Target, the bacterial protein YajA: MTIENTPENIKKLRKKIGLTQTECGEIFGVGLSTWQKKEAKTHNQLNLSKGEFEYLLLLAGEHPDYVLCKRNSDSGNN

Starting binder, a nanobody (VHH): QLQLVETGGGLVKPGGSLRLSCVVSGFRLSNPRMAWVRQAPGKELEWVSSIVDVLDIIYYEDSVKGRFTISTDNAKNTLYLQMSSLKPEDTAVYYCARVDYTDDSDSDYELHWGQGTQVTVSS

Structure prediction before any mutation:
């Protein structure tokens, strides 16, 4: 099952991570209103780019092929 | 299916230290926002600390900064709170929680809590 790059799934992934829309804007380098459009079901909504969506999948732990690991996980996670 | 089990509470004198543990099952703790919250008798719930481990986003309530440290051990799916320089006002039931934000506001969230562990700081 592949999660599709849709406004609904973008919102679900954000909520699964426990991030606000403001935090997602900061993480992805956009303003709040721009991020809100990526989650909106409008005729002219702005979807995430392929790379942005892949990163969101990785952050949420929903990527089918890869997981994120920190470079210095022994010292940074403890 | 989700379970969060807190341990490590107890009675300690002012200036002492405790390490709280929260073993999580049913999900990987590194991806969602995880939090320690506390409730003293007759008081409202208070955020203590939170972490989104995969992003290194860490928050501390002002009164605990420099004294408490939140951390994780992903191999054990366990969240920790190291508490030092404990004060009587730290007395509370401490809960481990997963935070699910329901909207664009930091104030619109749901918490999935464990049973809590009592911390009592008293001479």
């Amino acid at each position: 099952m592949t999660i599709e790059n849709t406004p609904e799934n973008i919102k679900k992934l954000r909520k699964k991570i426990g991030l606000t829309q403001t935090e997602c804007g900061e993480i992805f380098g956009v303003g709040l209103s721009t991020w809100q459009k990526k989650e909106a079901k409008t005729h002219n909504q702005l979807n995430l780019s392929k790379g942005e969506f892949e990163y969101l999948l990785l952050l949420a732990g929903e990527h089918p092929d890869y997981v994120l690991c920190k470079r210095n996980s022994d010292s940074g996670n403890n | 299916q989700l379970q969060l089990v807190e341990t490590g509470g107890g009675l300690v004198k002012p200036g002492g230290s405790l390490r709280l543990s929260c073993v999580v099952s049913g999900f990987r703790l590194s991806n969602p926002r995880m939090a320690w919250v506390r409730q003293a008798p007759g008081k409202e719930l208070e955020w203590v600390s939170s972490i989104v481990d995969v992003l290194d986003i860490i928050y501390y309530e002002d009164s605990v900064k420099g004294r408490f440290t939140i951390s994780t051990d992903n191999a054990k799916n366990t969240l920790y709170l190291q508490m030092s320089s404990l004060k009587p006002e730290d007395t509370a039931v401490y809960y481990c929680a997963r935070v699910d934000y329901t909207d664009d506001s930091d104030s619109d969230y749901e918490l999935h809590w464990g049973q809590g562990t009592q911390v009592t700081v008293s001479s």

The site on YajA centered on a short loop, Gly18 to Thr20, and the helices on either side, and extended to the helix carrying Leu59 and the loop residues Leu68 and Lys70. In the starting complex, the nanobody's CDR1 met the short loop and formed a salt bridge with target Glu23. CDR2 covered a hydrophobic patch of target Leu19, Ile27 and Leu59 and paired with Lys70, while CDR3 lay along the stretch from Lys15 to Gln21.

Residues are numbered sequentially along each chain, without an antibody numbering scheme. All structures and changes in binding were computed, not measured. Each round tested a mutation on the best design so far, called the incumbent.

## Round 1: Pro32→His

Pro32→His, in CDR1, raised predicted affinity, and the variant became the incumbent. Proline had only grazed target Lys16 and Ile17. Histidine packed against Lys16 and hydrogen-bonded to its backbone. Carbonyl groups near the end of a helix often lack partners, so a side chain able to donate a hydrogen bond probably suited this spot.

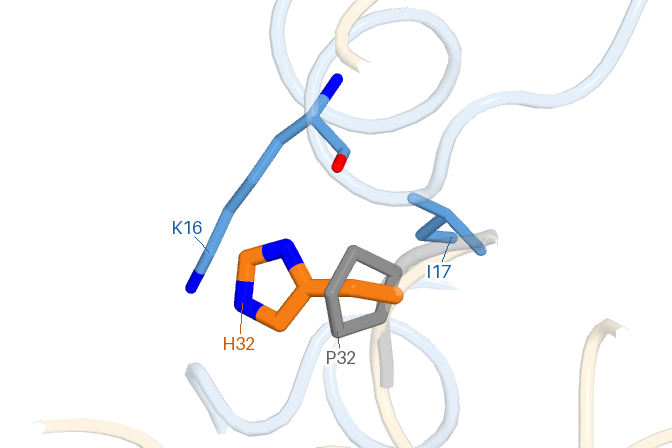
Pro32→His beside target Lys16 and Ile17, with the old side chain in gray, the new one in orange and target residues in blue. These views use one predicted model apiece and draw its polar contacts as dashes; a bond that most other predictions lack is treated as absent in the text.

## Round 2: Leu55→Trp

With Leu55→Trp in CDR2, predicted affinity fell sharply, and the incumbent stood. Leucine had rested on target Leu19, Ile27 and Leu59. Tryptophan kept Ile27 and reached target Tyr55 but lost both leucines. Binder Val54 also left target Leu68, although binder Ile57 gained contact with Glu23. The indole ring was probably too bulky for the patch.

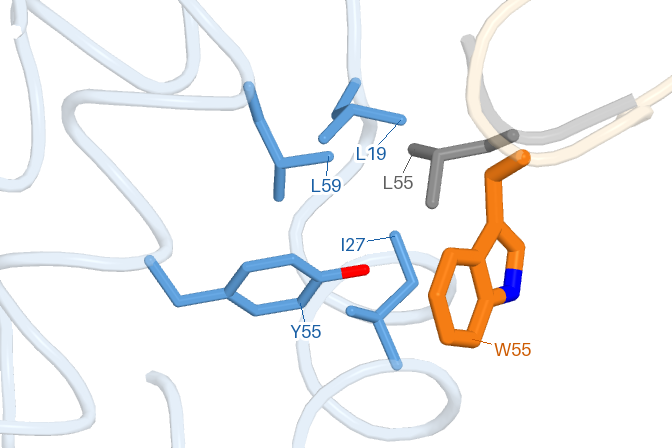
Leu55→Trp with target Leu19, Ile27, Tyr55 and Leu59.

## Round 3: Leu55→Met

Leu55→Met gave a poorer predicted binder and was set aside. Methionine retained target Ile27 and Leu59 but lost Leu19, and binder Ile57 again met Glu23. Both replacements thus gave up Leu19, suggesting that the branched shape of leucine mattered in addition to its hydrophobicity.

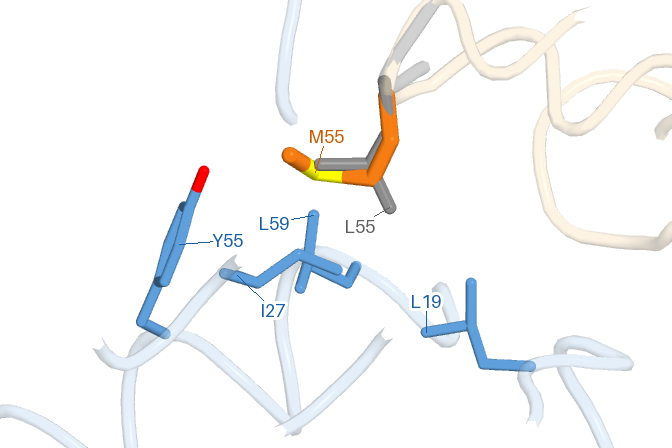
Leu55→Met with target Leu19, Ile27, Tyr55 and Leu59.

## Round 4: Tyr101→Met

The calculation favored Tyr101→Met, in CDR3, which joined His32 in the incumbent. Just before the change, tyrosine lay against target Gly18 and Leu19. Methionine packed against Lys15 and Gly18, and its main chain formed a hydrogen bond with that of Lys15. A slimmer, flexible side chain may have let the two backbones meet, outweighing a lost contact between binder Val54 and target Leu68.

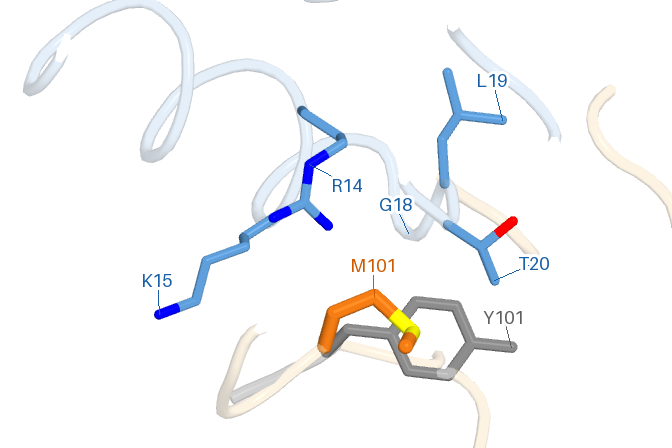
Tyr101→Met with target Arg14, Lys15 and Gly18 to Thr20.

## Round 5: Asp100→Thr

Asp100→Thr, next door in CDR3, was predicted to stabilize the complex and was carried forward. Aspartate had made only glancing contact with target Lys15 and Lys16, and threonine merely brushed Lys15. These contacts did not explain the gain. An effect on the conformation of the loop was one possibility.

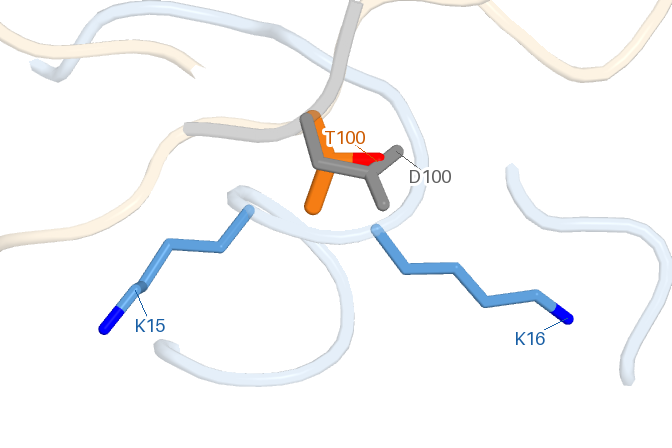
Asp100→Thr near target Lys15 and Lys16.

## Round 6: Asp106→Pro

Predicted affinity held about level with Asp106→Pro in CDR3, so the incumbent kept aspartate. That residue lay against target Thr20 and hydrogen-bonded to Thr22 and the backbone of Gln21. Proline only skimmed Thr20, while binder Asp104 gained packing against Gln21. The lost bonds may have been worth little, as often happens when water can supply equivalent partners.

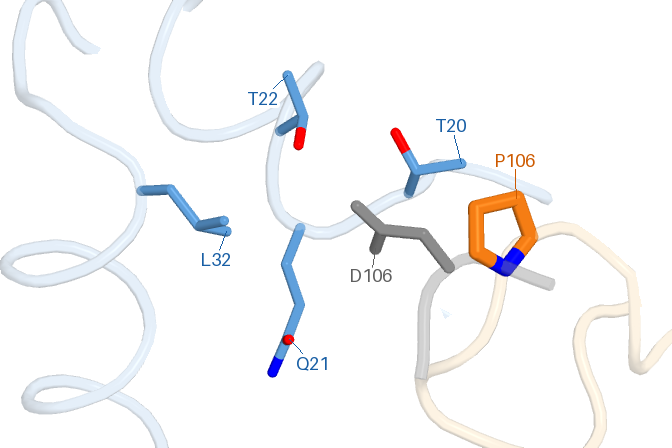
Asp106→Pro with target Thr20, Gln21, Thr22 and Leu32.

## Round 7: Arg28→Met

Arg28→Met, in CDR1, was neither favored nor disfavored by the calculation and was not retained. Arginine had scarcely reached target Leu68, and methionine found no lasting partner. The position appeared too peripheral for its charge to matter.

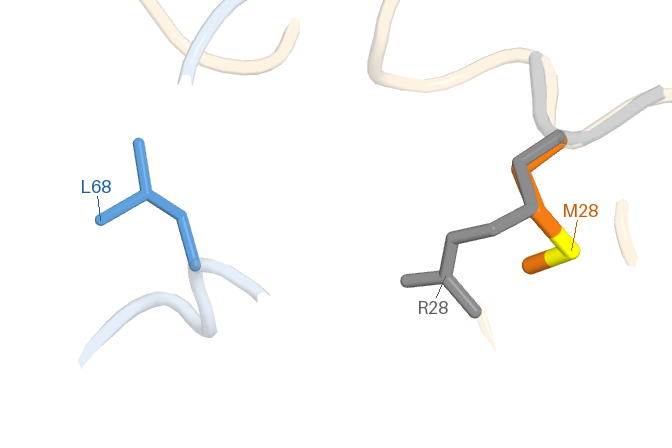
Arg28→Met near target Leu68.

## Round 8: Asp104→Phe

Asp104→Phe, in CDR3, left predicted affinity about the same, and the incumbent remained. In the incumbent, aspartate packed and formed a salt bridge with target Lys11, and its backbone hydrogen-bonded to Gln21. Phenylalanine made no persistent contact, although binder Met101 picked up target Leu19. Either that packing compensated, or the aspartate had contributed less than its contacts suggested.

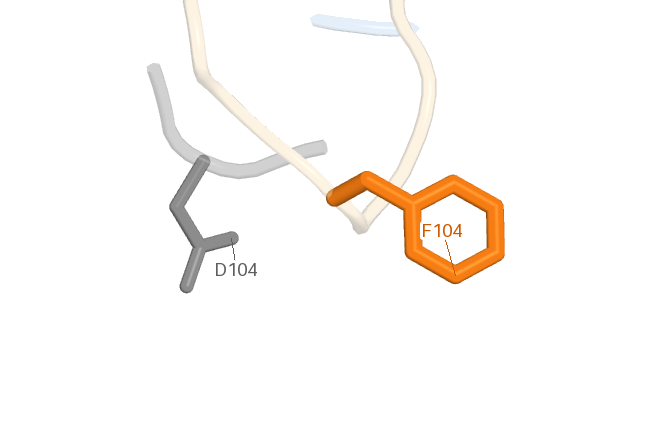
Asp104→Phe, with the old binder laid onto the new pose and no target residue close enough to be drawn.

## Round 9: Asp104→Glu

Asp104→Glu produced a comparable predicted binder and was not adopted. Glutamate preserved the packing and salt bridge with target Lys11 but lacked the backbone hydrogen bond to Gln21. A longer reach to the same lysine apparently offered no advantage.

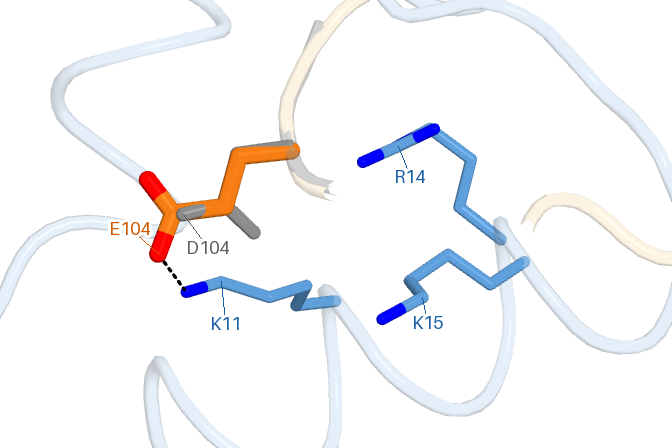
Asp104→Glu with target Lys11, Arg14 and Lys15.

## Round 10: Arg33→Ile

Arg33→Ile, in CDR1, was strongly disfavored by the calculation and was discarded. Arginine had shared a main-chain hydrogen bond with target Ile17, packed against Gly18 and bonded to its backbone, and formed a salt bridge with Glu23. The isoleucine variant could not be placed reliably on the target, so its contacts were uncertain. A short, nonpolar side chain cannot replace arginine's charge or hydrogen-bond donors, and their loss probably removed an anchor of the complex.

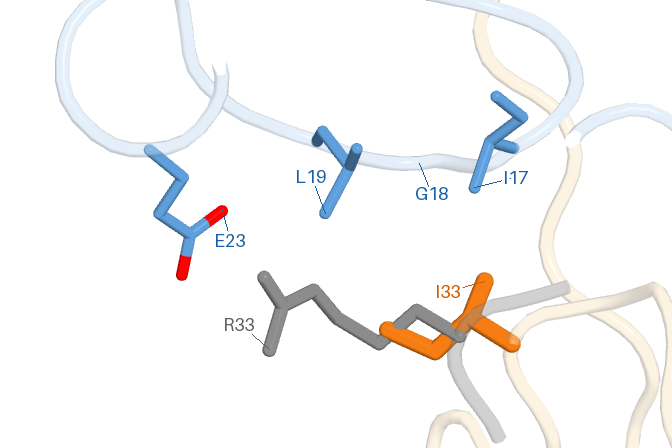
Arg33→Ile with target Ile17, Gly18, Leu19 and Glu23.

## Round 11: Thr102→Ser

Thr102→Ser, in CDR3, made little difference to predicted affinity, and threonine stayed. Both residues touched target Lys15 only lightly, so the methyl group that distinguishes them seemed to do little at the interface.

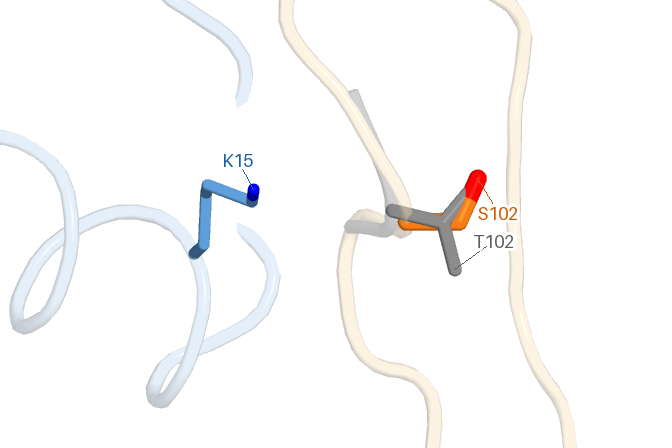
Thr102→Ser near target Lys15.

## Round 12: Met101→Trp

Met101→Trp was predicted to destabilize the complex, and the incumbent kept methionine. Tryptophan packed against target Lys15, Gly18 and Leu19 and hydrogen-bonded to the backbones of the latter two. Binder Asp104 also gained a salt bridge with Lys15. However, the main-chain bond between position 101 and Lys15 disappeared. That bond, or the loop geometry that allowed it, may have been worth more than the added contacts.

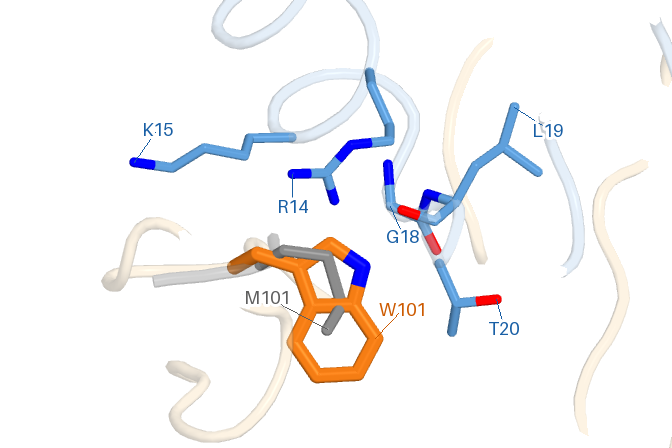
Met101→Trp with target Arg14, Lys15 and Gly18 to Thr20.

## Round 13: Val99→Thr

Val99→Thr, near the base of CDR3, lowered predicted affinity and was dropped. Valine had lightly touched target Lys16, Ile17 and Gly18, whereas threonine grazed only Gly18. Larger changes appeared along the loop. Binder Met101 lost its main-chain bond to Lys15 and its packing against Lys15 and Gly18. Meanwhile, binder Thr100 settled against Lys15, and binder Asp103 met Thr20 and bonded to the backbone of Gln21. Exchanging a methyl for a hydroxyl seemed to rearrange CDR3 at the expense of Met101.

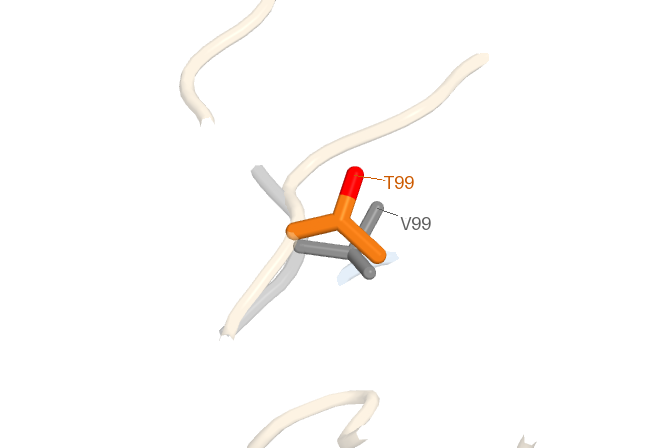
Val99→Thr, with no target residue close enough to be drawn.

## Round 14: Asp104→Asn

After Asp104→Asn, predicted affinity was essentially unchanged, and the incumbent stood. The neutral amide made a hydrogen bond to target Lys11 in place of the salt bridge, and the packing on that lysine and the bond to Gln21 lapsed. A negative charge here appeared dispensable.

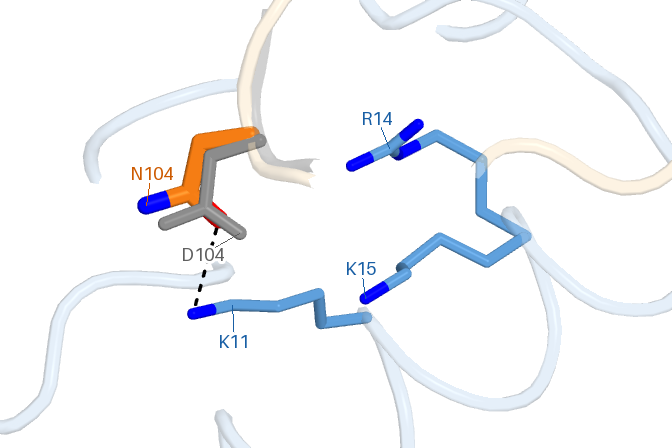
Asp104→Asn with target Lys11, Arg14 and Lys15.

## Round 15: Asp103→Asn

The calculation was indifferent to Asp103→Asn, in CDR3, which was not kept. Aspartate had made marginal contact with target Arg14 and Lys15. Asparagine formed a hydrogen bond to Lys15 through its own backbone, but this brought no evident net benefit.

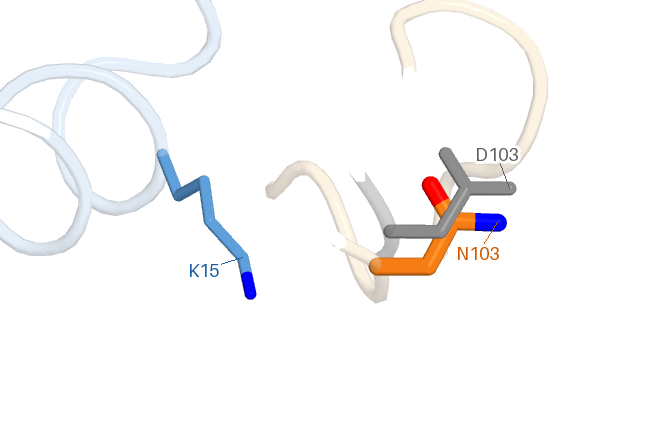
Asp103→Asn near target Lys15.

## Round 16: Met101→Tyr

Met101→Tyr, which restored the starting residue with Thr100 now beside it, gave a poorer predicted binder and was rejected. Tyrosine covered target Lys15 and Gly18, as methionine had, and added Leu19, but it lacked the main-chain bond to Lys15. Both aromatic residues tried here shared that deficit, supporting the inference that a large ring hindered the pairing of the backbones.

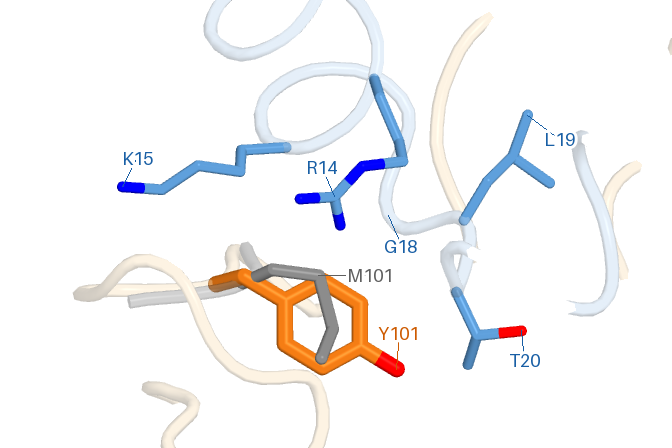
Met101→Tyr with target Arg14, Lys15 and Gly18 to Thr20.

## Round 17: Asp104→Lys

Asp104→Lys was predicted neither to stabilize nor to destabilize the complex appreciably, and aspartate remained. Lysine gave up the contacts with target Lys11 and Gln21 and formed no stable ones of its own, while binder Asp103 gained a salt bridge with Lys15. Tolerance of a reversed charge suggested that position 104 contributed little, or that neighboring residues could compensate for it.

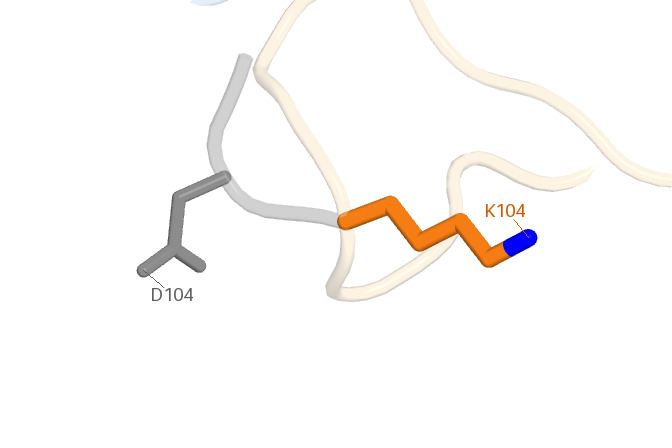
Asp104→Lys, with the old binder laid onto the new pose and no target residue near enough to be drawn.

## The resulting design

The best design overall was the incumbent from round 5, carrying Pro32→His + Asp100→Thr + Tyr101→Met. It was a far better predicted binder than the starting nanobody, and its interface was modelled with confidence.

Final sequence: QLQLVETGGGLVKPGGSLRLSCVVSGFRLSNHRMAWVRQAPGKELEWVSSIVDVLDIIYYEDSVKGRFTISTDNAKNTLYLQMSSLKPEDTAVYYCARVTMTDDSDSDYELHWGQGTQVTVSS

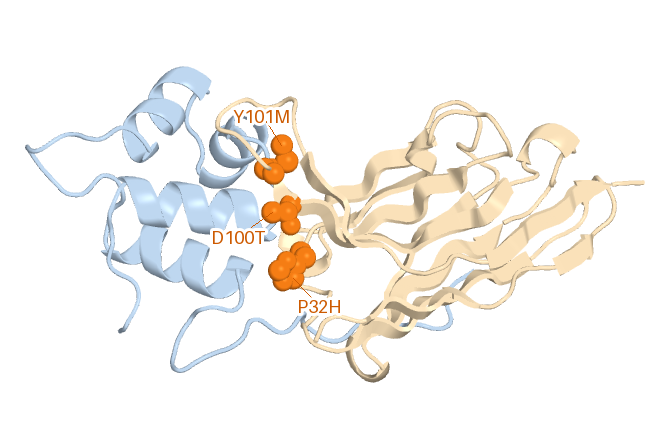
The whole final complex, with YajA in pale blue, the nanobody in pale orange and the side chains that differ from the start as orange spheres.

The predictions favored a binder that engaged the YajA backbone from Lys15 to Gly18. In CDR1, this meant histidine at position 32, bonding to the main chain of target Lys16, and the long, positively charged Arg33, linking Ile17, Gly18 and Glu23. In CDR3, it meant a flexible, nonaromatic methionine at 101 whose backbone paired with target Lys15, apparently supported by nonpolar Val99. Threonine was preferred to aspartate at 100, for reasons the contacts left open. On the hydrophobic patch, the calculation favored a branched aliphatic leucine at binder position 55, touching target Leu19, Ile27 and Leu59 together.

Binder Asn31 bonded to the backbones of target Leu58 and Leu59, binder Val52 and Val54 added hydrophobic packing, and binder Asp53 and Asp56 paired with target Lys70, but none was mutated, so their importance remained untested. The mutations tried at binder positions 28, 102, 103, 104 and 106 hardly moved predicted affinity, even when they removed polar contacts. What the predictions argued against was replacing Arg33 with a short hydrophobic residue, putting a bulky or unbranched side chain at 55, introducing a hydroxyl at 99, or placing a large aromatic ring at 101.